# Fitting a nanobody to a PaaI family thioesterase

Burying a greasy side chain can favor binding, but burying a polar group is costly unless it finds a partner. A nanobody must balance the two on this PaaI family thioesterase from an Anaerolineales bacterium, whose surface mixes hydrophobic and charged residues across helices, strands and loops. All structures and binding outcomes here are computational estimates, and none has been measured.

Target: MEDITTQAHDLFDQLDDDTRAIALSVLRTLSQPRQVVTGSFTQVLGLAYTAIGDGRCSATLEVQPHLLNPLGIAHGGVAFALADSTCGGAALSALGERRLVTQDMQIRYHAPARAGTLVAHAETVHKGSRTITTQCRITQNDVLIASVTGTFAILSPDEITSIKESLANS

Starting nanobody: QVQLVESGGGLVQAGGSLRLSCVVSGSTLSDKIAGWYRQAPGKQRELVAAIGTNGSTNYVDSVKGRFTISKDNAKKTVYLQMNSLKPEDTADYFCNLFIDTGIFESVWGQGTQVTVSS

Predicted starting complex, target first:
């Protein structure tokens, strides 16, 4: 029988030292005594929302070893994910609408991100009837890491109800 | 099925205090961003205060030093302590949760009226 604790120990024992260090980095991130962010992906990233309202949102992400390449540079997807969450928060805070999803995002990288804190500030640029456009800046130690633009689709109540009914009937 | 019910509004004289409560049902609170918004007649709904998942807080400038947002995760309740109330604080006050599960959602309560008389 493989309970989760036994399975975890067995998997860890199979790893080489470099990979064990990565696994420990993930465990440290997940074990931090912090406010739980809303999704498992954002938990593994170490993302935390710090301010939201009035079409604006701020968030941080603590870049830990599991997010770095061998050169000590964060994967480009890390800043992208931080921007997605932060822009989504900004967009939602500008709307009376209950739900939206990312339609597209474009990121321009200006400098490498390394271990330490990434800070994102996002704001709404334009609010349409079915879409909302945002922009975001990500910094580390006051250096501009990335600039981002993104568009979010505003889901109608009918679209949400249809998705939920489809899942319940599957 | 997440529902927010505000209470604690009412009529109060300028300089007075009120404490608003927002009870959350159908969801946990600890993993959500919570906020208080207000809407005066003829105006757009505006942020008053928000509290992040890490406990950090932010306020609109007009209420800094007078209002305090807090939460009790065990009771699933968000609070807004309003001190030194002014007539311009008169509005409907709404509780809000921000939910990010891969779909960005906002849940609102029905509001509670605060009226500050001179």
């Amino acid at each position: 029988m493989e309970d989760i604790t036994t399975q975890a120990h067995d998997l860890f024992d199979q790893l080489d030292d470099d990979t064990r260090a990565i696994a420990l980095s993930v465990l440290r991130t997940l074990s931090q005594p912090r406010q739980v962010v809303t999704g498992s992906f954002t938990q593994v990233l170490g993302l935390a929302y710090t301010a939201i309202g009035d079409g604006r949102c701020s968030a941080t992400l603590e870049v830990q070893p599991h997010l770095l390449n061998p050169l000590g540079i964060a994967h480009g997807g890390v800043a992208f994910a931080l921007a997605d969450s932060t822009c989504g928060g900004a967009a939602l805070s500008a709307l009376g609408e209950r739900r939206l999803v990312t339609q597209d995002m474009q990121i321009r990288y200006h400098a490498p991100a390394r271990a330490g804190t990434l800070v994102a500030h996002a704001e709404t640029v334009h609010k349409g009837s079915r879409t909302i456009t945002t922009q975001c800046r990500i910094t580390q130690n006051d250096v501009l890491i990335a600039s981002v633009t993104g568009t979010f689709a505003i889901l109608s109540p009918d679209e949400i109800t249809s998705i939920k009914e489809s899942l319940a009937n599957s | 099925q997440v529902q927010l019910v505000e209470s604690g509004g009412g009529l109060v004289q300028a300089g007075g205090s009120l404490r608003l409560s927002c009870v959350v049902s159908g969801s946990t609170l600890s993993d959500k961003i919570a906020g208080w918004y207000r809407q005066a007649p003829g105006k757009q709904r505006e942020l008053v205060a928000a509290i992040g998942t890490n406990g950090s807080t932010n306020y609109v400038d007009s209420v800094k030093g007078r209002f305090t947002i807090s939460k009790d995760n065990a009771k699933k309740t968000v609070y807004l302590q309003m001190n030194s109330l002014k007539p311009e604080d008169t509005a409907d006050y709404f509780c809000n949760l921000f939910i990010d599960t891969g779909i960005f959602e906002s849940v609102w309560g029905q509001g509670t009226q605060v009226t500050v008389s001179s």

Numbering is sequential along each chain, not by an antibody scheme. Substitutions are always in the binder, and each round modifies and is compared with the running best, initially the starting nanobody.

## Round 1

Problem: What does F98M/I103V/F104D/S106D do in CDR3? F98 touches target Y49, I52, G89 and L92; I103 touches R99 and V101; F104 sits against S85, G88, L100 and F152; S106 meets L92.

Solution: Affinity is expected to fall, and no reliable pose emerges. Two carboxylates facing largely nonpolar surfaces may be responsible.

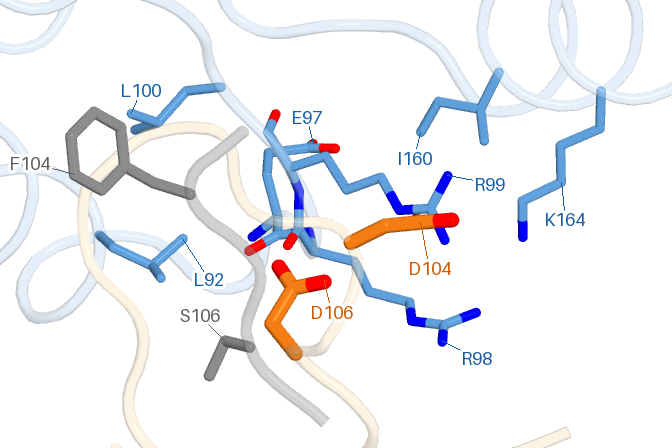
F104D/S106D overlaid on the earlier pose near target L92, R99 and L100, with old side chains gray, new ones orange and target residues blue. Each close-up shows one of several predicted models, with close polar atoms joined by dashes; the description keeps to bonds found in a majority of the models.

## Round 2

Problem: How does T53I/I99V/I103F/S106G fare? T53 in CDR2 touches target V36, I99 has no steady partner, I103 lies against R99 and V101, and S106 meets L92.

Solution: It is expected to reduce affinity. The pose is uncertain, so contacts cannot identify a cause.

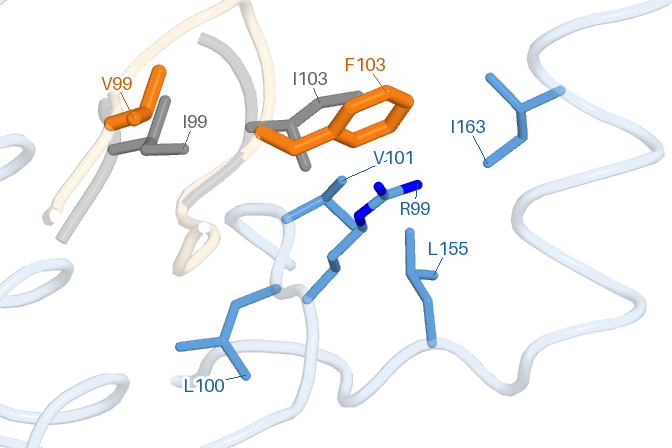
I103F/I99V near target R99, L100 and V101.

## Round 3

Problem: What follows from D31P/D100G/V107Y? D31 in CDR1 touches target V36, D100 hydrogen-bonds to T38 and Y49, and V107 has no lasting contact.

Solution: Weaker binding is predicted, without a dependable pose. Glycine removes a hydrogen-bonding side chain and proline constrains the backbone; either could matter.

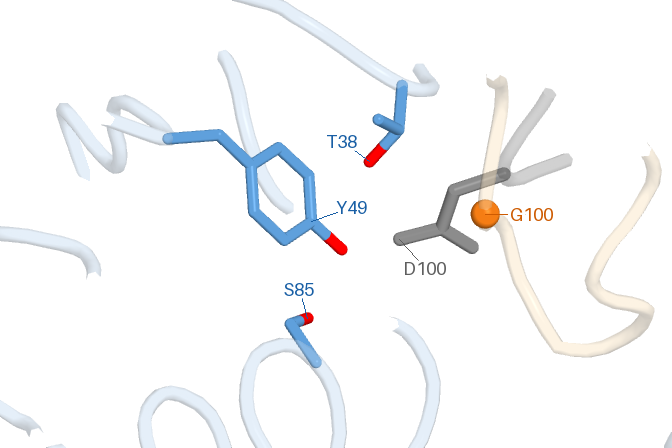
D100G near target T38, Y49 and S85.

## Round 4

Problem: What about I33S/I103Y/S106G? I33 in CDR1 rests on target Y49 and I52, I103 on R99 and V101, and S106 on L92.

Solution: Expected affinity drops, and the model cannot place the binder confidently. Serine may cover the hydrophobic strand residues poorly.

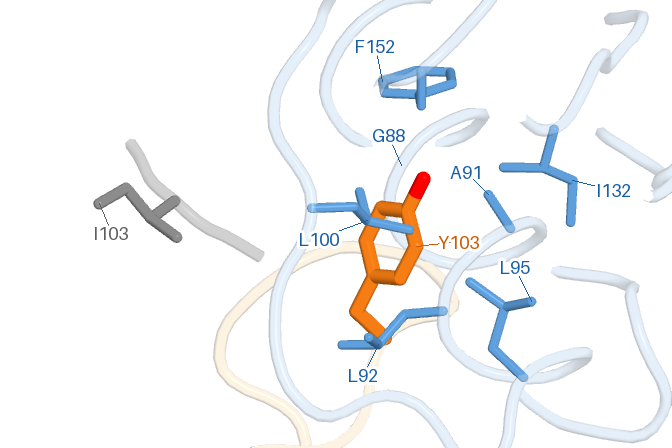
I103Y overlaid on the earlier pose near target L92, L100 and F152.

## Round 5

Problem: How does D31I/S56G/F98Y compare? D31 touches target V36, S56 grazes T50, and F98 nestles among Y49, I52, G89 and L92.

Solution: The substitutions are expected to reduce affinity and give no trustworthy pose. Tyrosine's hydroxyl might lack a partner in this greasy patch.

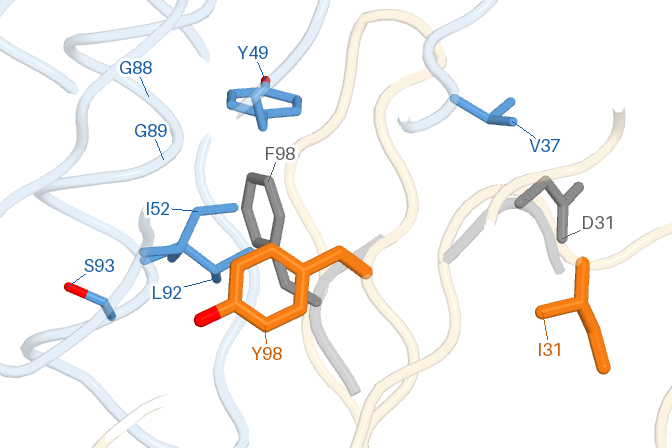
F98Y/D31I near target V37, Y49, I52 and L92.

## Round 6

Problem: What does D31R/T53S/F98L/S106Y do? D31 and T53 both touch target V36, F98 lies against Y49, I52, G89 and L92, and S106 reaches only L92.

Solution: It is expected to enhance affinity and becomes the running best. The pose shifts: R31 and S53 both bond to the backbone of target Y49, L98 retains Y49, I52 and L92, and Y106 covers I52, L92 and G96. Framework R45 gains a salt bridge to target E97, while binder L47 and N58 lose contacts. Backbone pairing and broader hydrophobic coverage plausibly share the credit.

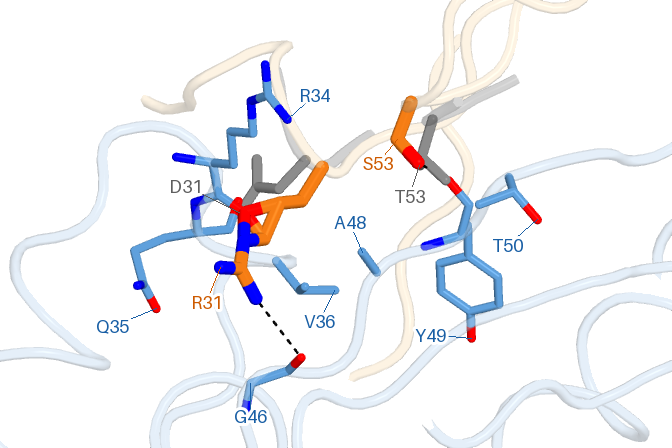
D31R/T53S near target V36, A48 and Y49, with the old binder overlaid on the new pose.

## Round 7

Problem: What comes of K32M/I99V? K32 only brushes target Q35 and Y49, and I99 brushes T38.

Solution: A large gain in affinity is expected, and both substitutions carry forward. M32 contacts target V37 and T38, and V99 and T101 also meet V37. Binder D100 gains backbone hydrogen bonds to V37 and G39. Replacing a charge with a nonpolar chain may let this target loop settle closer. I99V also appeared in round 2's lower-ranked set, so context may matter.

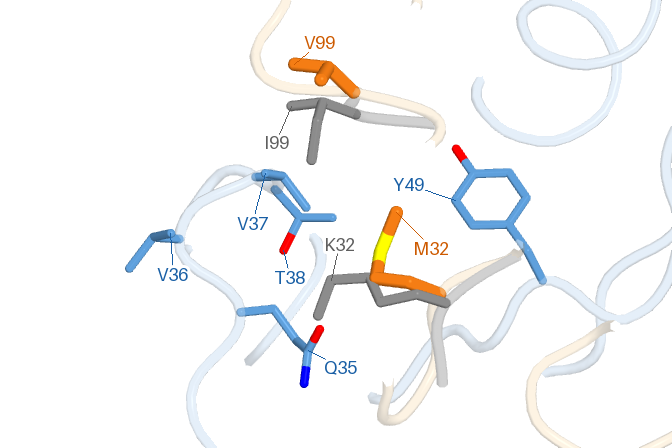
K32M/I99V near target V37, T38 and Y49.

## Round 8

Problem: How does M32N/S53I fare? M32 rests on target V37 and T38, and S53 bonds twice to the Y49 backbone.

Solution: Expected affinity falls sharply. N32 merely grazes target V36. I53 meets A48 and keeps the backbone pairing but lacks serine's hydroxyl bond, while R31 loses A48 and Y49. Both loop packing and strand pairing appear to suffer.

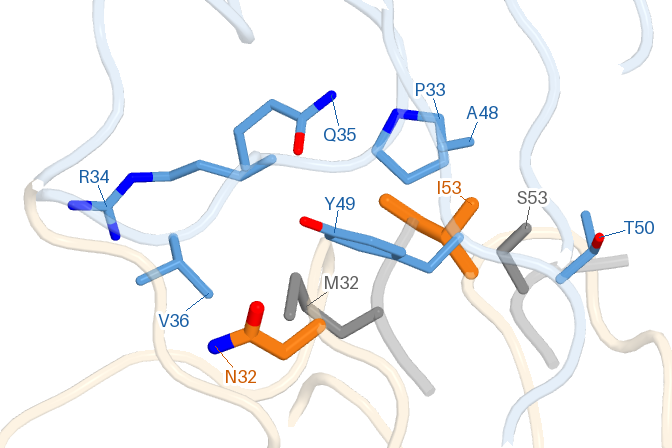
S53I/M32N near target V36, A48 and Y49.

## Round 9

Problem: What does T28S/A34V/E105F change? T28 touches target P33, A34 has no steady contact, and E105 forms a salt bridge with R99.

Solution: Enhanced affinity is expected, making this the running best. S28 keeps P33 and adds a backbone bond to target R34, although S30 loses its bond to Q35. V34 still has no steady contact, and F105 lies against R99. The smaller serine may ease backbone pairing, while aromatic packing may offset the lost salt bridge.

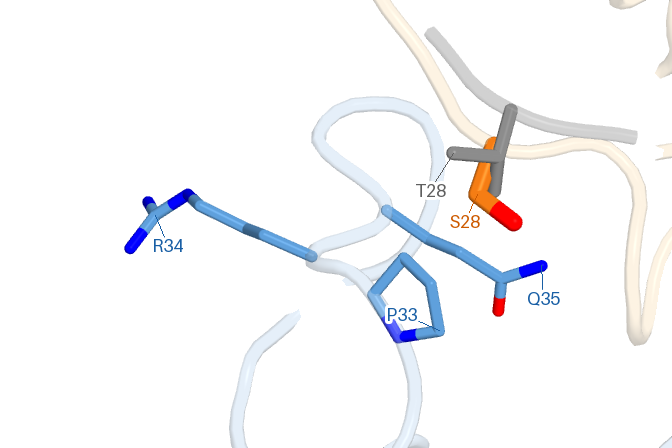
T28S near target P33, R34 and Q35.

## Round 10

Problem: What happens with S28T/T101G/F105E? S28 engages target P33 and R34, T101 touches V37 and T38, and F105 meets R99.

Solution: This is expected to reduce affinity greatly. The salt bridge returns, but T28 and G101 make no steady contacts, and R31 loses target A48 and Y49. Two substitutions merely restore earlier residues, which casts suspicion on T101G without isolating it.

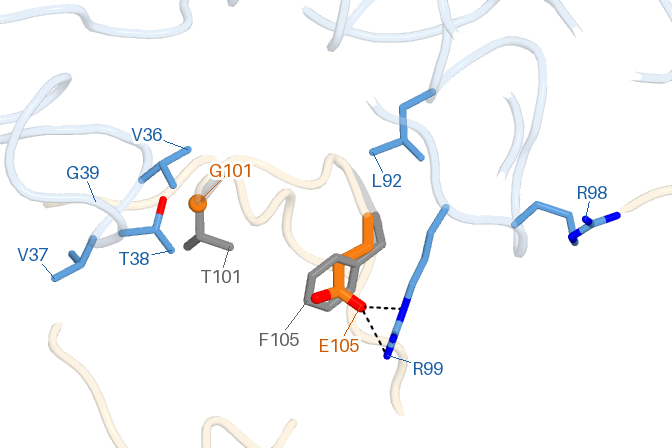
F105E/T101G near target V37, T38 and R99.

## Round 11

Problem: How does S56N/F105Y compare? S56 bonds to the backbone of target T50, and F105 lies against R99.

Solution: Expected affinity is about unchanged, so the running best stays. Y105 keeps R99, N56 only skims T50, and binder I33 picks up T50. Either ring seems acceptable at 105, and the S56 bond looks dispensable.

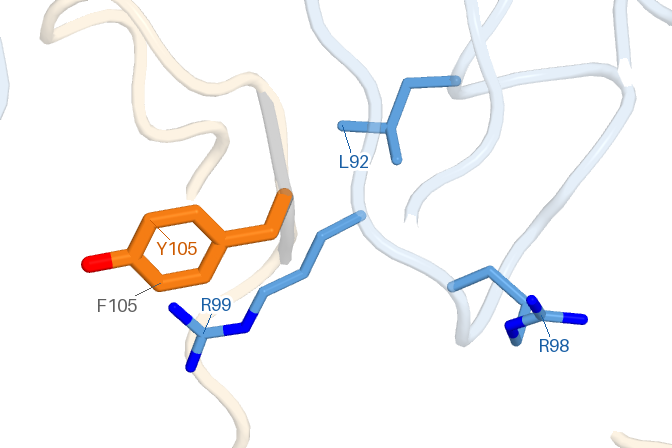
F105Y near target L92, R98 and R99.

## Round 12

Problem: What follows from S27L/I33L/G102F? S27 skims target R34 through V37, I33 rests on Y49, A51 and I52, and G102 skims L100 and V101.

Solution: A steep loss of affinity is expected, with no reliable pose. Bulk at two small positions could crowd the interface, or leucine could fit the strand less well.

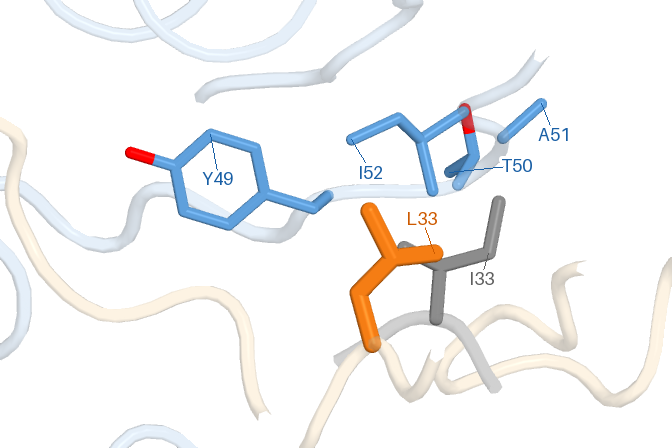
I33L near target Y49, A51 and I52.

## Round 13

Problem: What about L29I/R31H/I33V/D100E? L29 grazes target Q35; R31 engages T29, Q32, G46, A48 and Y49; I33 covers Y49, A51 and I52; D100 bonds to V37, G39, Y49 and S85.

Solution: Predicted binding is far weaker and the pose uncertain. Even conservative changes in length may upset the networks around R31 and D100.

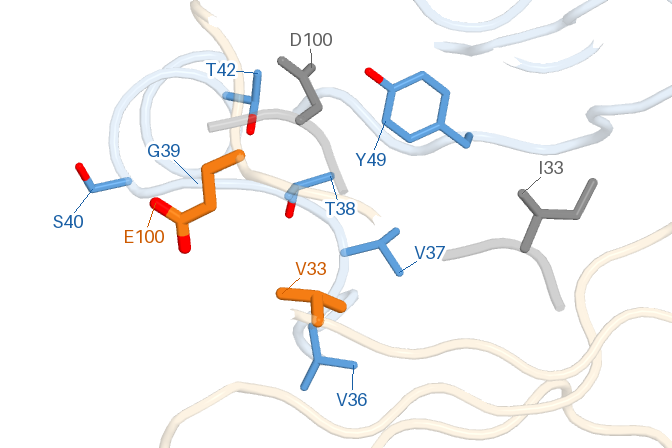
D100E/I33V near target V37, G39 and Y49.

## Round 14

Problem: What does A50R/Y106L do? A50 in CDR2 lightly touches target I52, and Y106 covers I52, L92 and G96.

Solution: Affinity is expected to drop markedly, and no credible pose remains. Arginine may crowd I52 with a charge, while leucine offers less surface than tyrosine.

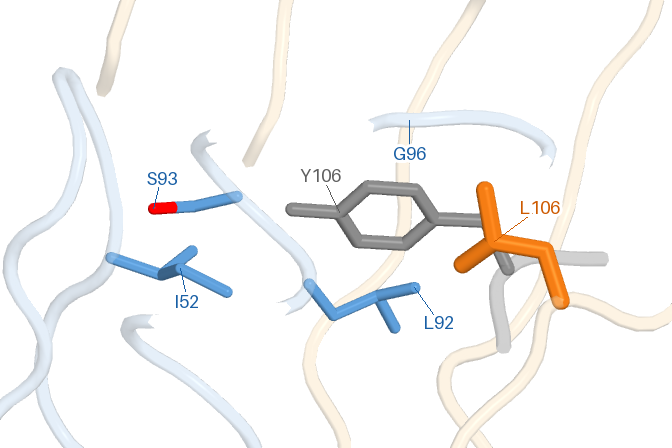
Y106L near target I52, L92 and G96.

## Round 15

Problem: How does M32N/F105E/Y106S fare? M32 touches target V37, F105 meets R99, and Y106 spans I52, L92 and G96.

Solution: A large reduction in affinity is expected. N32 just brushes target Q35, S106 keeps only L92, and binder V2 and S28 lose their loop contacts. E105 regains its salt bridge, which apparently cannot repay the lost packing.

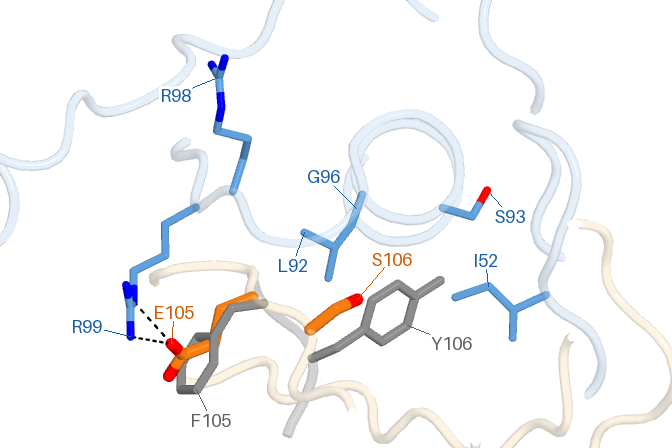
Y106S/F105E near target I52, L92 and R99.

## Round 16

Problem: What comes of S53T/S56L/I103M/F105L? S53 and S56 bond to the backbones of target Y49 and T50 respectively, I103 touches R99 and V101, and F105 meets R99.

Solution: Expected affinity is much lower, with no settled pose. Larger side chains beside the strand might obstruct pairing, but the cause is unresolved.

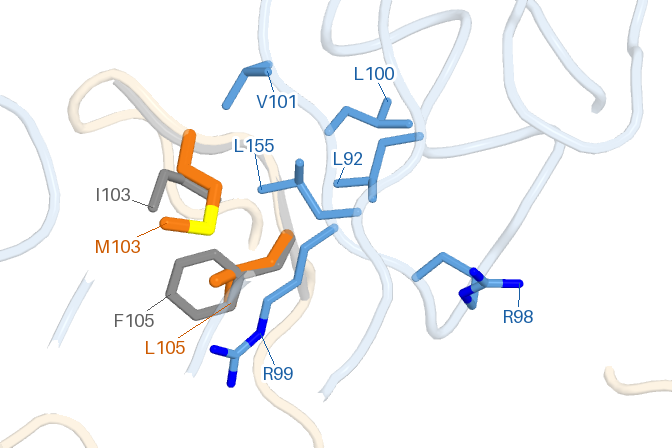
I103M/F105L near target R99, V101 and L155.

## What the target wants

The overall best is the round 9 design, carrying T28S/D31R/K32M/A34V/T53S/F98L/I99V/E105F/S106Y. Its interface is confidently modelled, and its predicted affinity is far above the start's.

Final nanobody: QVQLVESGGGLVQAGGSLRLSCVVSGSSLSRMIVGWYRQAPGKQRELVAAIGSNGSTNYVDSVKGRFTISKDNAKKTVYLQMNSLKPEDTADYFCNLLVDTGIFFYVWGQGTQVTVSS

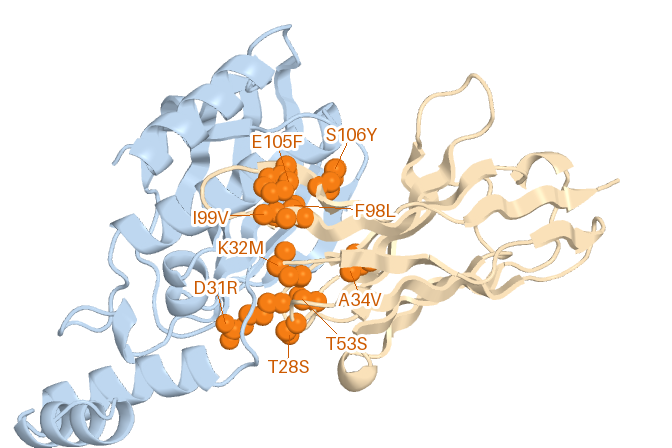
The final complex, with the target pale blue, the binder pale orange and side chains differing from the start as orange spheres.

The predictions favor backbone pairing surrounded by fitted hydrophobic side chains, though grouped substitutions leave individual contributions uncertain. Binder R31 and a small S53 pair with target Y49, while S28 pairs with R34. A short, acidic D100 bonds to target V37, G39, Y49 and S85, with M32, V99 and T101 enclosing V37.

Nonpolar I33 and L98, together with a broad Y106, cover the target's Y49, I52 and L92 patch. Aromatic F104 sits against target L100 and F152, while I103 and a ring at 105 meet R99.

The predictions disfavor sets that put short polar residues at 32, 33, 104 or 106, enlarge 50, 53 or 102, resize 100, or trade packing for a salt bridge to target R99.